Target, a bacterial CheW-like domain-containing protein: MDNNALKDVFAKQQKQNVGEELHSDSEHIVQLIGFVVGTEEFAVPILNVKEIIKPIDFTRVPGTPNYVMGVFNLRGNVYPLINLRMKFGIPQTKQDKDTRYLVVNHNDEIAGFVIDKLTEAIRIDENQIDPIPDTFNEQENLLYGIAKQGDRLTTILRVDNLLKRNF

Starting antibody Fv, with VH and VL each numbered sequentially: VH: QVQLVQSGAEVKKPGSSVKVSCKASGGTFNRPEAHWVRQAPGQGLEWMGGINLRNGITDYNQRFKGRVTITADESTSTAYMELSSLRSEDTAVYYCARSPYFIPFSYLMSYWGQGTLVTVSS VL: DIVMTQTPLSLSVTPGQPASISCRSSQSLQIGEGKYALHWYLQKPGQSPQLLIYFASKRFSGVPDRFSGSGSGTDFTLKISRVEAEDVGVYYCMQAYLLPATFGQGTKLEIK

Folding the sequences together gives this model.
């Protein structure tokens, strides 16, 4: 199986851009949803986002990795809830009014990510995405690239790897 | 090579404020977080808070609740820490420290400034 | 807040001999399988602190291989296989599991 799942998502997005008769340069445009975890800005492809909700109750499931908070019920469906602060090694803190569950989907695998704050949608040319430096090789391959937009740098996540169970 | 240069020592009266600066030079990385850590005479280290210089997002130690303000000027690669309502127990060396390039996940502080002595006396 | 307790608080070592410093946290620092939010720093006399070990066991760039870290859960150890004169200073462990980040009291290493 190809390990470039995000390139496939970007290709689908780019085909949709053409079908919507957007500006002629939109063939290279990808769209991301930006958010904060700790002091860092991250993003995922918009096509991986199912929805964004305010925190709801969840149930702890014994025997799961430390970064799995438990499961939550969304309209009758039960999904795992992932603590991104813990997954990234960012210190834990109290949730506040800006905390959200970012519900993502990759090939019908669905999970909620706890994020500190939703920021904004990002439209960017795919060639403005730089590869992850070698210094991040020890981060379980969770990072896809760095989106550059003026002075703004946003770290794009590998949603497929974030959803992968490590047993 | 990144170097962190802090502003000079200060003597302050109780009830006043101090603002310490920390300027990075010699590097091209404007993303790393900046952290402030203090050390009272003969004592250990105490984390005060941190900031991402590029987006201004902060984390604070709640022990300083409302007294510490951390800011940054990305254009000069400078972080600032302001501590208000100073008390004699705030006498300490204040260090700035920055995380390694592209390691946002761990609060690693691998580059440290020279420290700034702040003395609070009546 | 997570309390970090170091032992011993002071250590005198003959040059060339090993040294061992213990750090205990008031709660688990585990963030994943084999992953712990625990870092070690050295503050040499008259200097700012410097990073030695991160994630309990990983050596930072430029740190000699005589330094090693181990441990799990709440109990962590920094070892120096052969102490050298340049290793004198105060060693701190730090947790990055829960805000605020907190340090141990420090362990002063001296040469006999």
């Amino acid at each position: 199986m190809d390990n470039n799942a995000l390139k496939d998502v970007f290709a689908k997005q780019q085909k949709q851009n053409v079908g919507e008769e957007l500006h002629s340069d939109s063939e290279h445009i990808v769209q991301l949803i930006g958010f904060v975890v700790g002091t860092e800005e991250f993003a995922v492809p918009i096509l991986n986002v199912k929805e964004i909700i305010k925190p709801i109750d969840f149930t702890r499931v014994p025997g799961t990795p430390n970064y799995v908070m438990g499961v939550f019920n969304l309209r009758g469906n039960v999904y795992p809830l992932i603590n991104l602060r813990m997954k990234f090694g960012i210190p834990q803190t109290k949730q506040d009014k800006d905390t959200r569950y970012l519900v993502v989907n990759h090939n019908d695998e669905i999970a909620g990510f706890v994020i500190d704050k939703l920021t904004e949608a990002i439209r960017i040319d795919e060639n403005q995405i730089d590869p992850i430096p070698d210094t991040f090789n020890e981060q379980e391959n969770l990072l896809y690239g760095i989106a550059k937009q003026g002075d703004r740098l946003t770290t794009i996540l590998r949603v497929d790897n974030l959803l992968k169970r490590n047993f | 090579q990144v170097q962190l240069v802090q502003s000079g020592a200060e003597v302050k009266k109780p009830g006043s404020s101090v603002k310490v600066s920390c300027k990075a030079s010699g590097g091209t990385f404007n993303r790393p977080e900046a952290h402030w850590v203090r050390q009272a005479p003969g004592q250990g280290l105490e984390w005060m808070g941190g900031i991402n210089l590029r987006n201004g997002i902060t984390d604070y130690n709640q022990r300083f609740k409302g007294r510490v303000t951390i800011t940054a000027d990305e254009s000069t690669s400078t972080a600032y820490m302001e501590l208000s309502s100073l008390r004699s127990e705030d006498t300490a060396v204040y260090y700035c420290a920055r995380s390694p390039y592209f390691i946002p996940f761990s609060y690693l502080m691998s580059y440290w400034g020279q420290g700034t002595l702040v003395t609070v006396s009546s | 807040d997570i309390v970090m307790t170091q032992t011993p608080l002071s250590l005198s070592v003959t040059p060339g001999q090993p040294a061992s410093i213990s750090c205990r946290s008031s709660q688990s620092l585990q963030i994943g399988e084999g992953k712990y939010a625990l870092h070690w720093y050295l503050q040499k006399p008259g200097q700012s602190p410097q990073l030695l070990i991160y994630f309990a066991s990983k050596r930072f760039s430029g740190v000699p291989d005589r330094f090693s870290g181990s441990g799990s859960g709440t109990d962590f150890t920094l070892k120096i296989s052969r102490v050298e004169a340049e290793d004198v200073g105060v060693y701190y462990c730090m947790q990055a599991y829960l805000l605020p980040a907190t340090f141990g009291q420090g362990t002063k290493l001296e040469i006999k």

All structures and binding outcomes here are computed predictions, and none comes from an assay.

## Round 1: VL 35, 55 and 96

VL K35Y/F55S/A96M is predicted to be very damaging relative to the starting design, which remains the template. In CDR-L1, VL K35 forms a salt bridge with target E140 that a neutral tyrosine cannot keep. VL F55 in CDR-L2 has no consistent contact, and VL A96 in CDR-L3 only grazes target G89, I90 and P91. The variant cannot be placed reliably on the target, so the lost charge is just one possible cause.

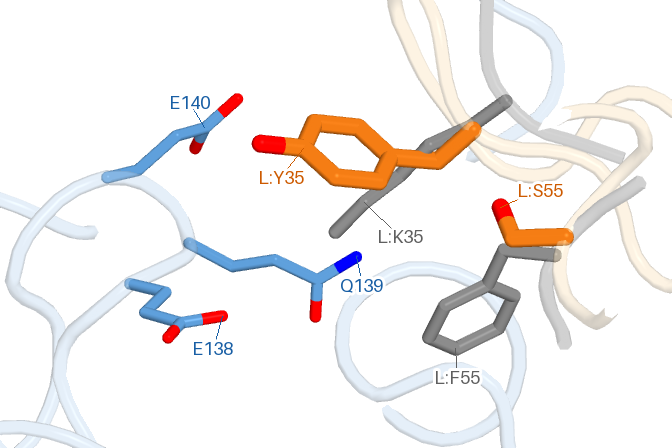
VL K35Y/F55S near target E138, Q139 and E140, with old side chains in gray, new ones in orange and target residues in blue. Each close-up shows one of several predicted models, with close polar atoms joined by dashes; only those that persist from model to model count as bonds in the text.

## Round 2: VL 35 and 99

The calculation strongly disfavors VL K35H/L99I, and the template stays. Histidine gives up the salt bridge to target E140 and merely brushes Q139. In CDR-L3, isoleucine keeps the backbone hydrogen bond with target Q92 and the packing on P91, but loses T93. Both rounds so far remove VL K35, which suggests that its long, charged side chain matters, though neither changes it alone.

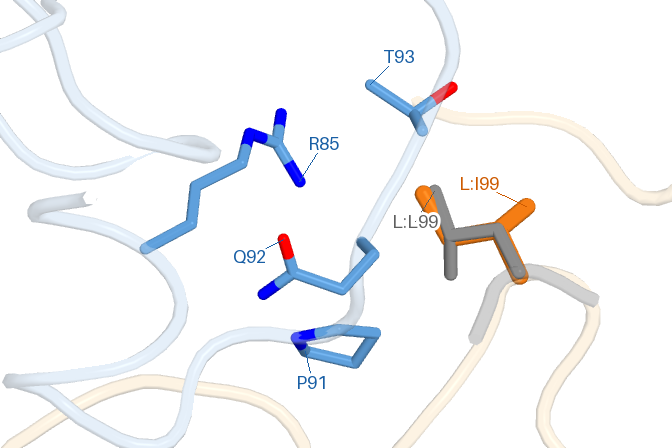
VL L99I beside target R85, P91, Q92 and T93.

## Round 3: VH 102 and VL 30

VH F102G with VL Q30L is predicted to be harmless but no improvement, and is not kept. The CDR-H3 phenylalanine only skims target T135, F136 and I146, so glycine, which lightly meets E40, probably gives up little. In CDR-L1, leucine rests on target N66 as glutamine does and adds a hydrogen bond from its backbone. VL E33 also gains packing and a hydrogen bond with target Y67, without a net predicted benefit.

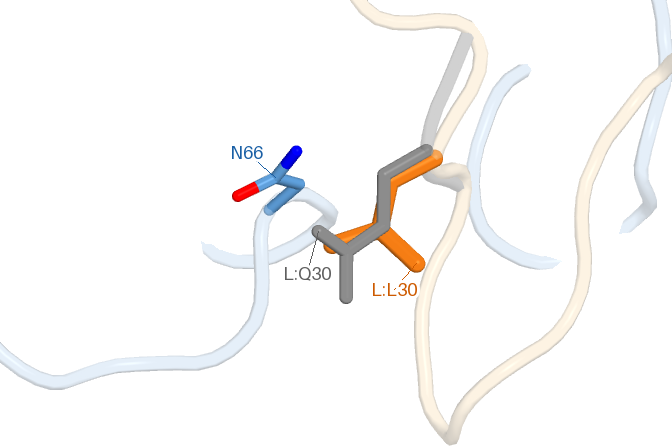
VL Q30L next to target N66.

## Round 4: VH 101 and 103

VH Y101S/I103L is predicted to be tolerated, about level with the template, which is retained. In CDR-H3, serine loses the tyrosine's packing on target P133, and leucine trades the isoleucine's packing on F136 for a faint contact with Q139. VL Y97 gains packing on target Q92. This may compensate, or the lost contacts may contribute little in this loop arrangement.

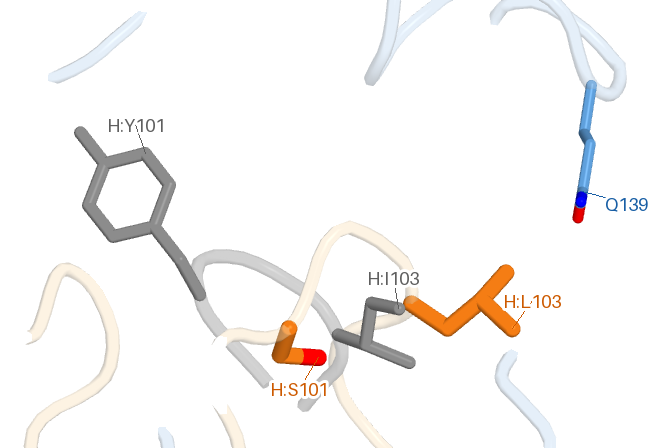
VH Y101S/I103L near target Q139, with the old binder overlaid on the new pose.

## Round 5: VH 103, 104 and 105

VH I103L/P104M/F105Y is computed to be favorable and becomes the template. Beforehand, VH I103 and P104 lie against target F136, while VH F105 covers target F42, F88 and L143 and shares a backbone hydrogen bond with I90. Afterward, VH L103 takes over that hydrophobic patch, VH M104 leans on target F88, and VH Y105 has no lasting contact. VH Y101 also leaves target P133.

The gain plausibly comes from this rearrangement of CDR-H3, which sets two aliphatic side chains against nonpolar surface. The same leucine misses the patch in round 4, so its role appears to depend on its neighbors.

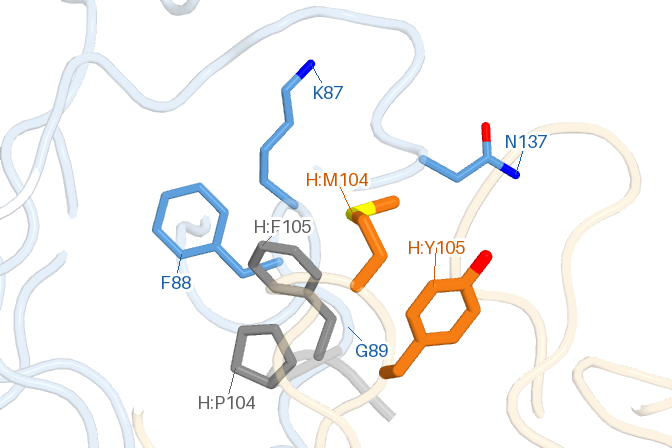
VH P104M/F105Y near target K87, F88, G89 and N137, with the old binder overlaid on the new pose.

## Round 6: VL 96 and 98

VL A96S/L98Y is predicted to be helpful and is carried forward. Where leucine in CDR-L3 meets only target Q92, tyrosine spans Q92 and T93 and hydrogen-bonds to the backbone of K94. A broad ring with a polar tip seems well suited to this polar loop. VL S96 stays marginal, near target I90 and P91, though its share is not isolated. Elsewhere, VH M104 shifts its packing from target F88 to G89 and gains a backbone hydrogen bond with F88, while VL Q30 stops packing on target N66.

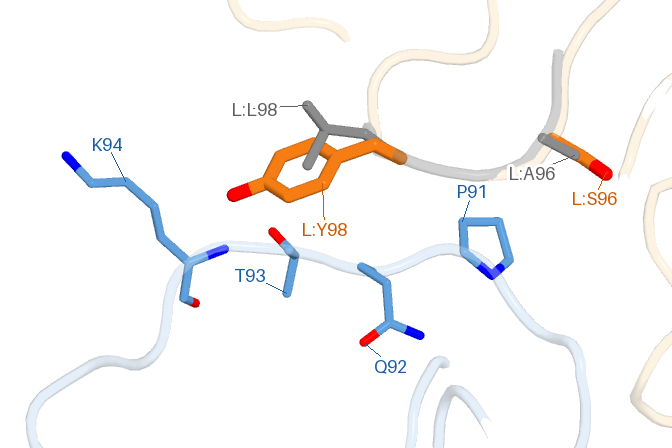
VL A96S/L98Y along target P91, Q92, T93 and K94.

## Round 7: VH 55, 102 and 104

VH N55S/F102G/M104P is predicted to be harmful and is dropped. Serine in CDR-H2 preserves the asparagine's hydrogen bond to the backbone of target T39, so CDR-H3 is the likelier cause. In this template VH F102 lies against target E40, L143 and T155, whereas glycine only grazes F136. Proline, which has no backbone NH, contacts target Q139 in place of the methionine's backbone bond with F88 and packing on G89.

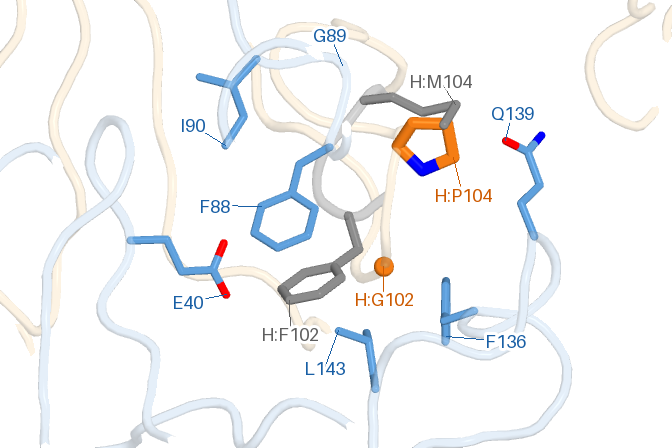
VH F102G/M104P among target residues including E40, F88, G89, F136 and Q139.

## Round 8: VH 106 and VL 98

The calculation disfavors VH S106Q with VL Y98E, so the template is unchanged. In CDR-H3, serine scarcely reaches target I90, while the longer glutamine packs there and hydrogen-bonds to both the backbone and side chain of T39. Glutamate at VL 98 keeps target Q92 but loses T93 and the bond to K94. Losing the tyrosine may outweigh the new bonds, or the glutamine may carry a cost of its own.

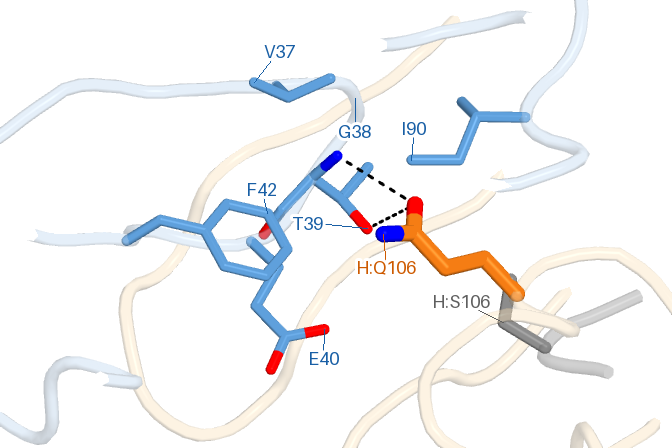
VH S106Q with target V37 to E40, F42 and I90.

## Round 9: VL 96 and 98

VL S96L/Y98Q is computed to be unfavorable and is not adopted. Leucine turns the serine's light touch on target P91 into packing, and VH Y107 gains target I90. Glutamine, although able to form hydrogen bonds, contacts only target Q92. Added packing nearby apparently does not replace the tyrosine's reach to target T93 and K94.

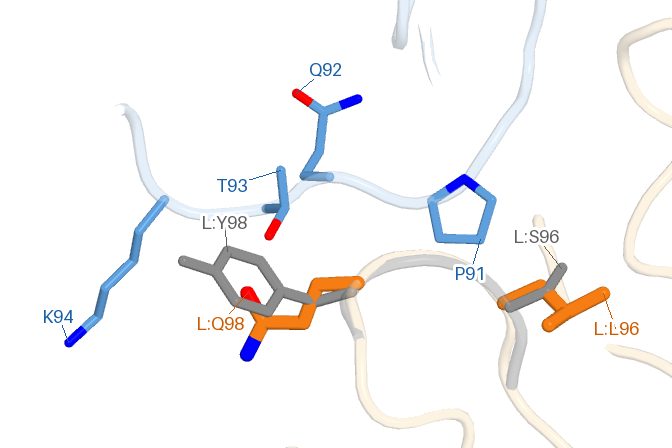
VL S96L/Y98Q along target P91 to K94.

## Round 10: VH 105, VL 96 and 98

VH Y105A with VL S96A/Y98L is predicted to be damaging, and the template stands. Neither residue at VH 105 holds a stable target contact, and both at VL 96 are peripheral. The VL changes undo round 6, leaving leucine on target Q92 alone, which may be explanation enough. CDR-H3 also shifts: VH F102 loses target L143, VH M104 loses its backbone bond with target F88, and VH Y101 gains target F136.

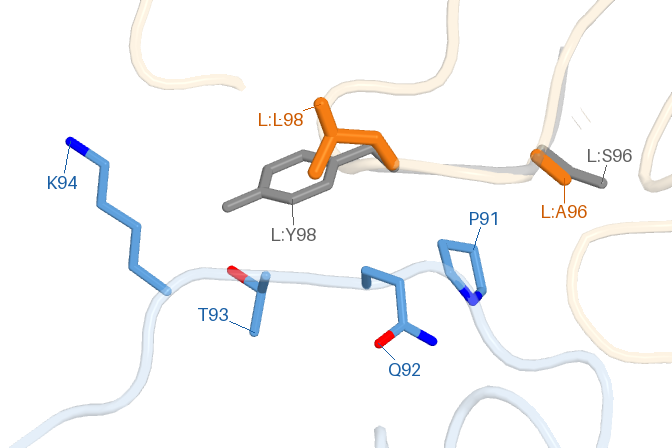
VL S96A/Y98L beside target P91 to K94.

## Round 11: VH 105 and VL 98

VH Y105W with VL Y98L is disfavored by the calculation and is set aside. Tryptophan replaces an unengaged tyrosine but only brushes target E138 and Q139, and VH L103 loses target F88. Leucine at VL 98 again forfeits target T93 and K94. With both a small and a large residue tried at VH 105, the shared loss of VL Y98 is the simplest explanation.

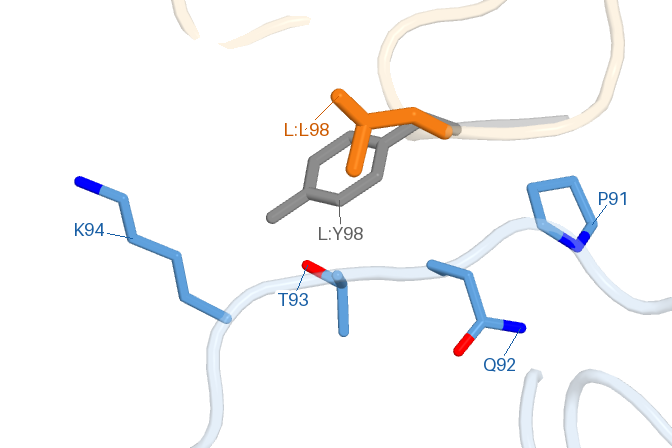
VL Y98L facing target P91 to K94.

## Round 12: VH 102 and VL 30

VH F102G with VL Q30E is predicted to be advantageous and becomes the template. Glycine surrenders the ring's packing on target E40, L143 and T155, and VH M104 loses its backbone bond with target F88 and its packing on G89. In return, VH Y101 settles on target P133 and F136, and VH L103 also reaches F136. Glutamate at VL 30 replaces glancing contacts with packing on target N66 and a hydrogen bond to it from its own backbone.

Glycine may give its neighbors room to fit. However, it also appears in neutral round 3 and unfavorable round 7, so any benefit depends on context and cannot be separated from that of the glutamate.

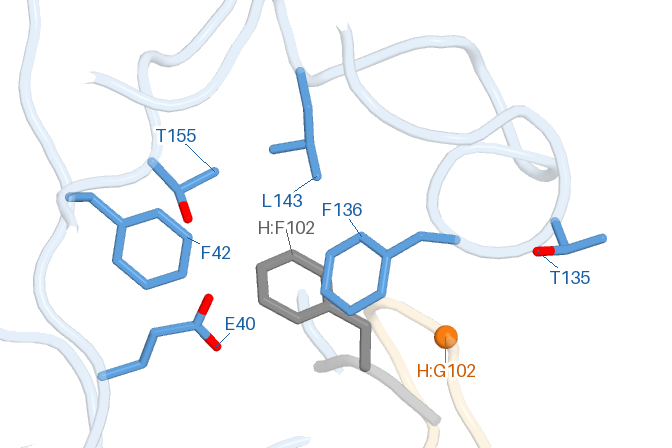
VH F102G among target E40, F42, T135, F136, L143 and T155.

## Round 13: VH 101 and 103, VL 98

VH Y101S/L103V with VL Y98V is computed to be highly unfavorable, and the template is kept. All three side chains shrink. VH S101 retains target F136 but loses P133. VH V103 holds target F42 and L143 but falls short of F88, F136 and L142, and VL V98 keeps only target Q92. The large drop probably reflects thinner contact at both the hydrophobic patch and the polar loop.

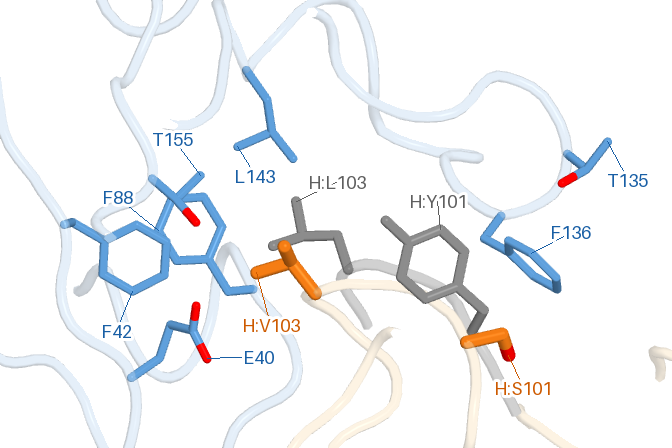
VH Y101S/L103V with target residues including F42, F88, F136 and L143.

## Round 14: VH 105, VL 30 and 97

VH Y105F with VL E30Q/Y97F is predicted to be harmful and is not kept. VH 105 stays unengaged. In CDR-L3, phenylalanine preserves the tyrosine's packing on target M86 and backbone bond with Q92, and adds packing on Q92. VL Q30 still rests on target N66 but lacks the hydrogen bond. Indirect losses may also contribute: VL E33 no longer bonds to target Y67, VH Y101 leaves target P133, and VH L103 leaves target F136.

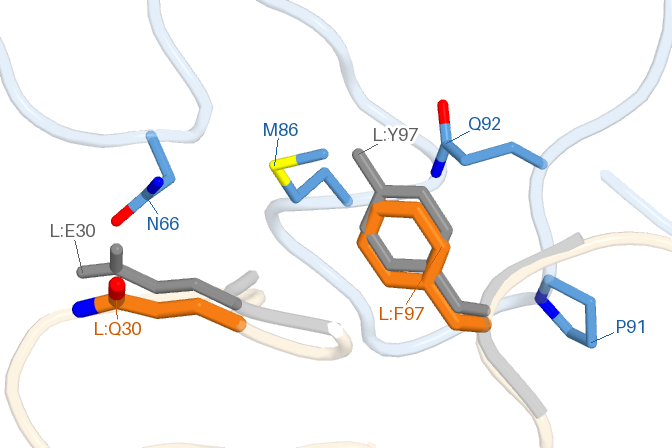
VL E30Q/Y97F near target N66, M86, P91 and Q92.

## Final design

The best design is the round 12 template, predicted to be far more favorable than the start. It carries VH F102G/I103L/P104M/F105Y and VL Q30E/A96S/L98Y.

Final sequence: VH: QVQLVQSGAEVKKPGSSVKVSCKASGGTFNRPEAHWVRQAPGQGLEWMGGINLRNGITDYNQRFKGRVTITADESTSTAYMELSSLRSEDTAVYYCARSPYGLMYSYLMSYWGQGTLVTVSS VL: DIVMTQTPLSLSVTPGQPASISCRSSQSLEIGEGKYALHWYLQKPGQSPQLLIYFASKRFSGVPDRFSGSGSGTDFTLKISRVEAEDVGVYYCMQSYYLPATFGQGTKLEIK

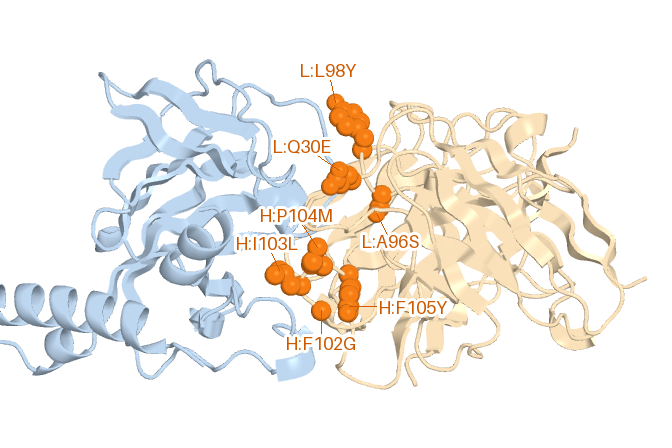
The final complex, with the target in pale blue, the binder in pale orange and side chains that differ from the start as orange spheres.

## What the predictions favor

The predictions favor hydrophobic coverage of target F42, F88, F136, L142 and L143. Leucine at VH 103 supplies it, flanked by VH Y101 and M104, with glycine at VH 102 in this arrangement. Along target P91 to K94, they favor tyrosine at VL 98, beside backbone hydrogen bonds from VL Y97 and L99 to target Q92.

In CDR-L1, the preferred design has VL E30 against target N66 and keeps VL K35, which now hydrogen-bonds to target Q139. VH R31 pairs with target E40, and VH E33, N52 and N55 bond to target T39, though these polar contacts are largely untested.

The calculation disfavors every combination that replaces VL K35 or Y98, as well as those with valine at VH 103 or a return to proline at VH 104. None of these changes is tested alone, so each caution is an inference. Extra contacts from larger residues at VH 106 or VL 96 are not predicted to make up for losing VL Y98.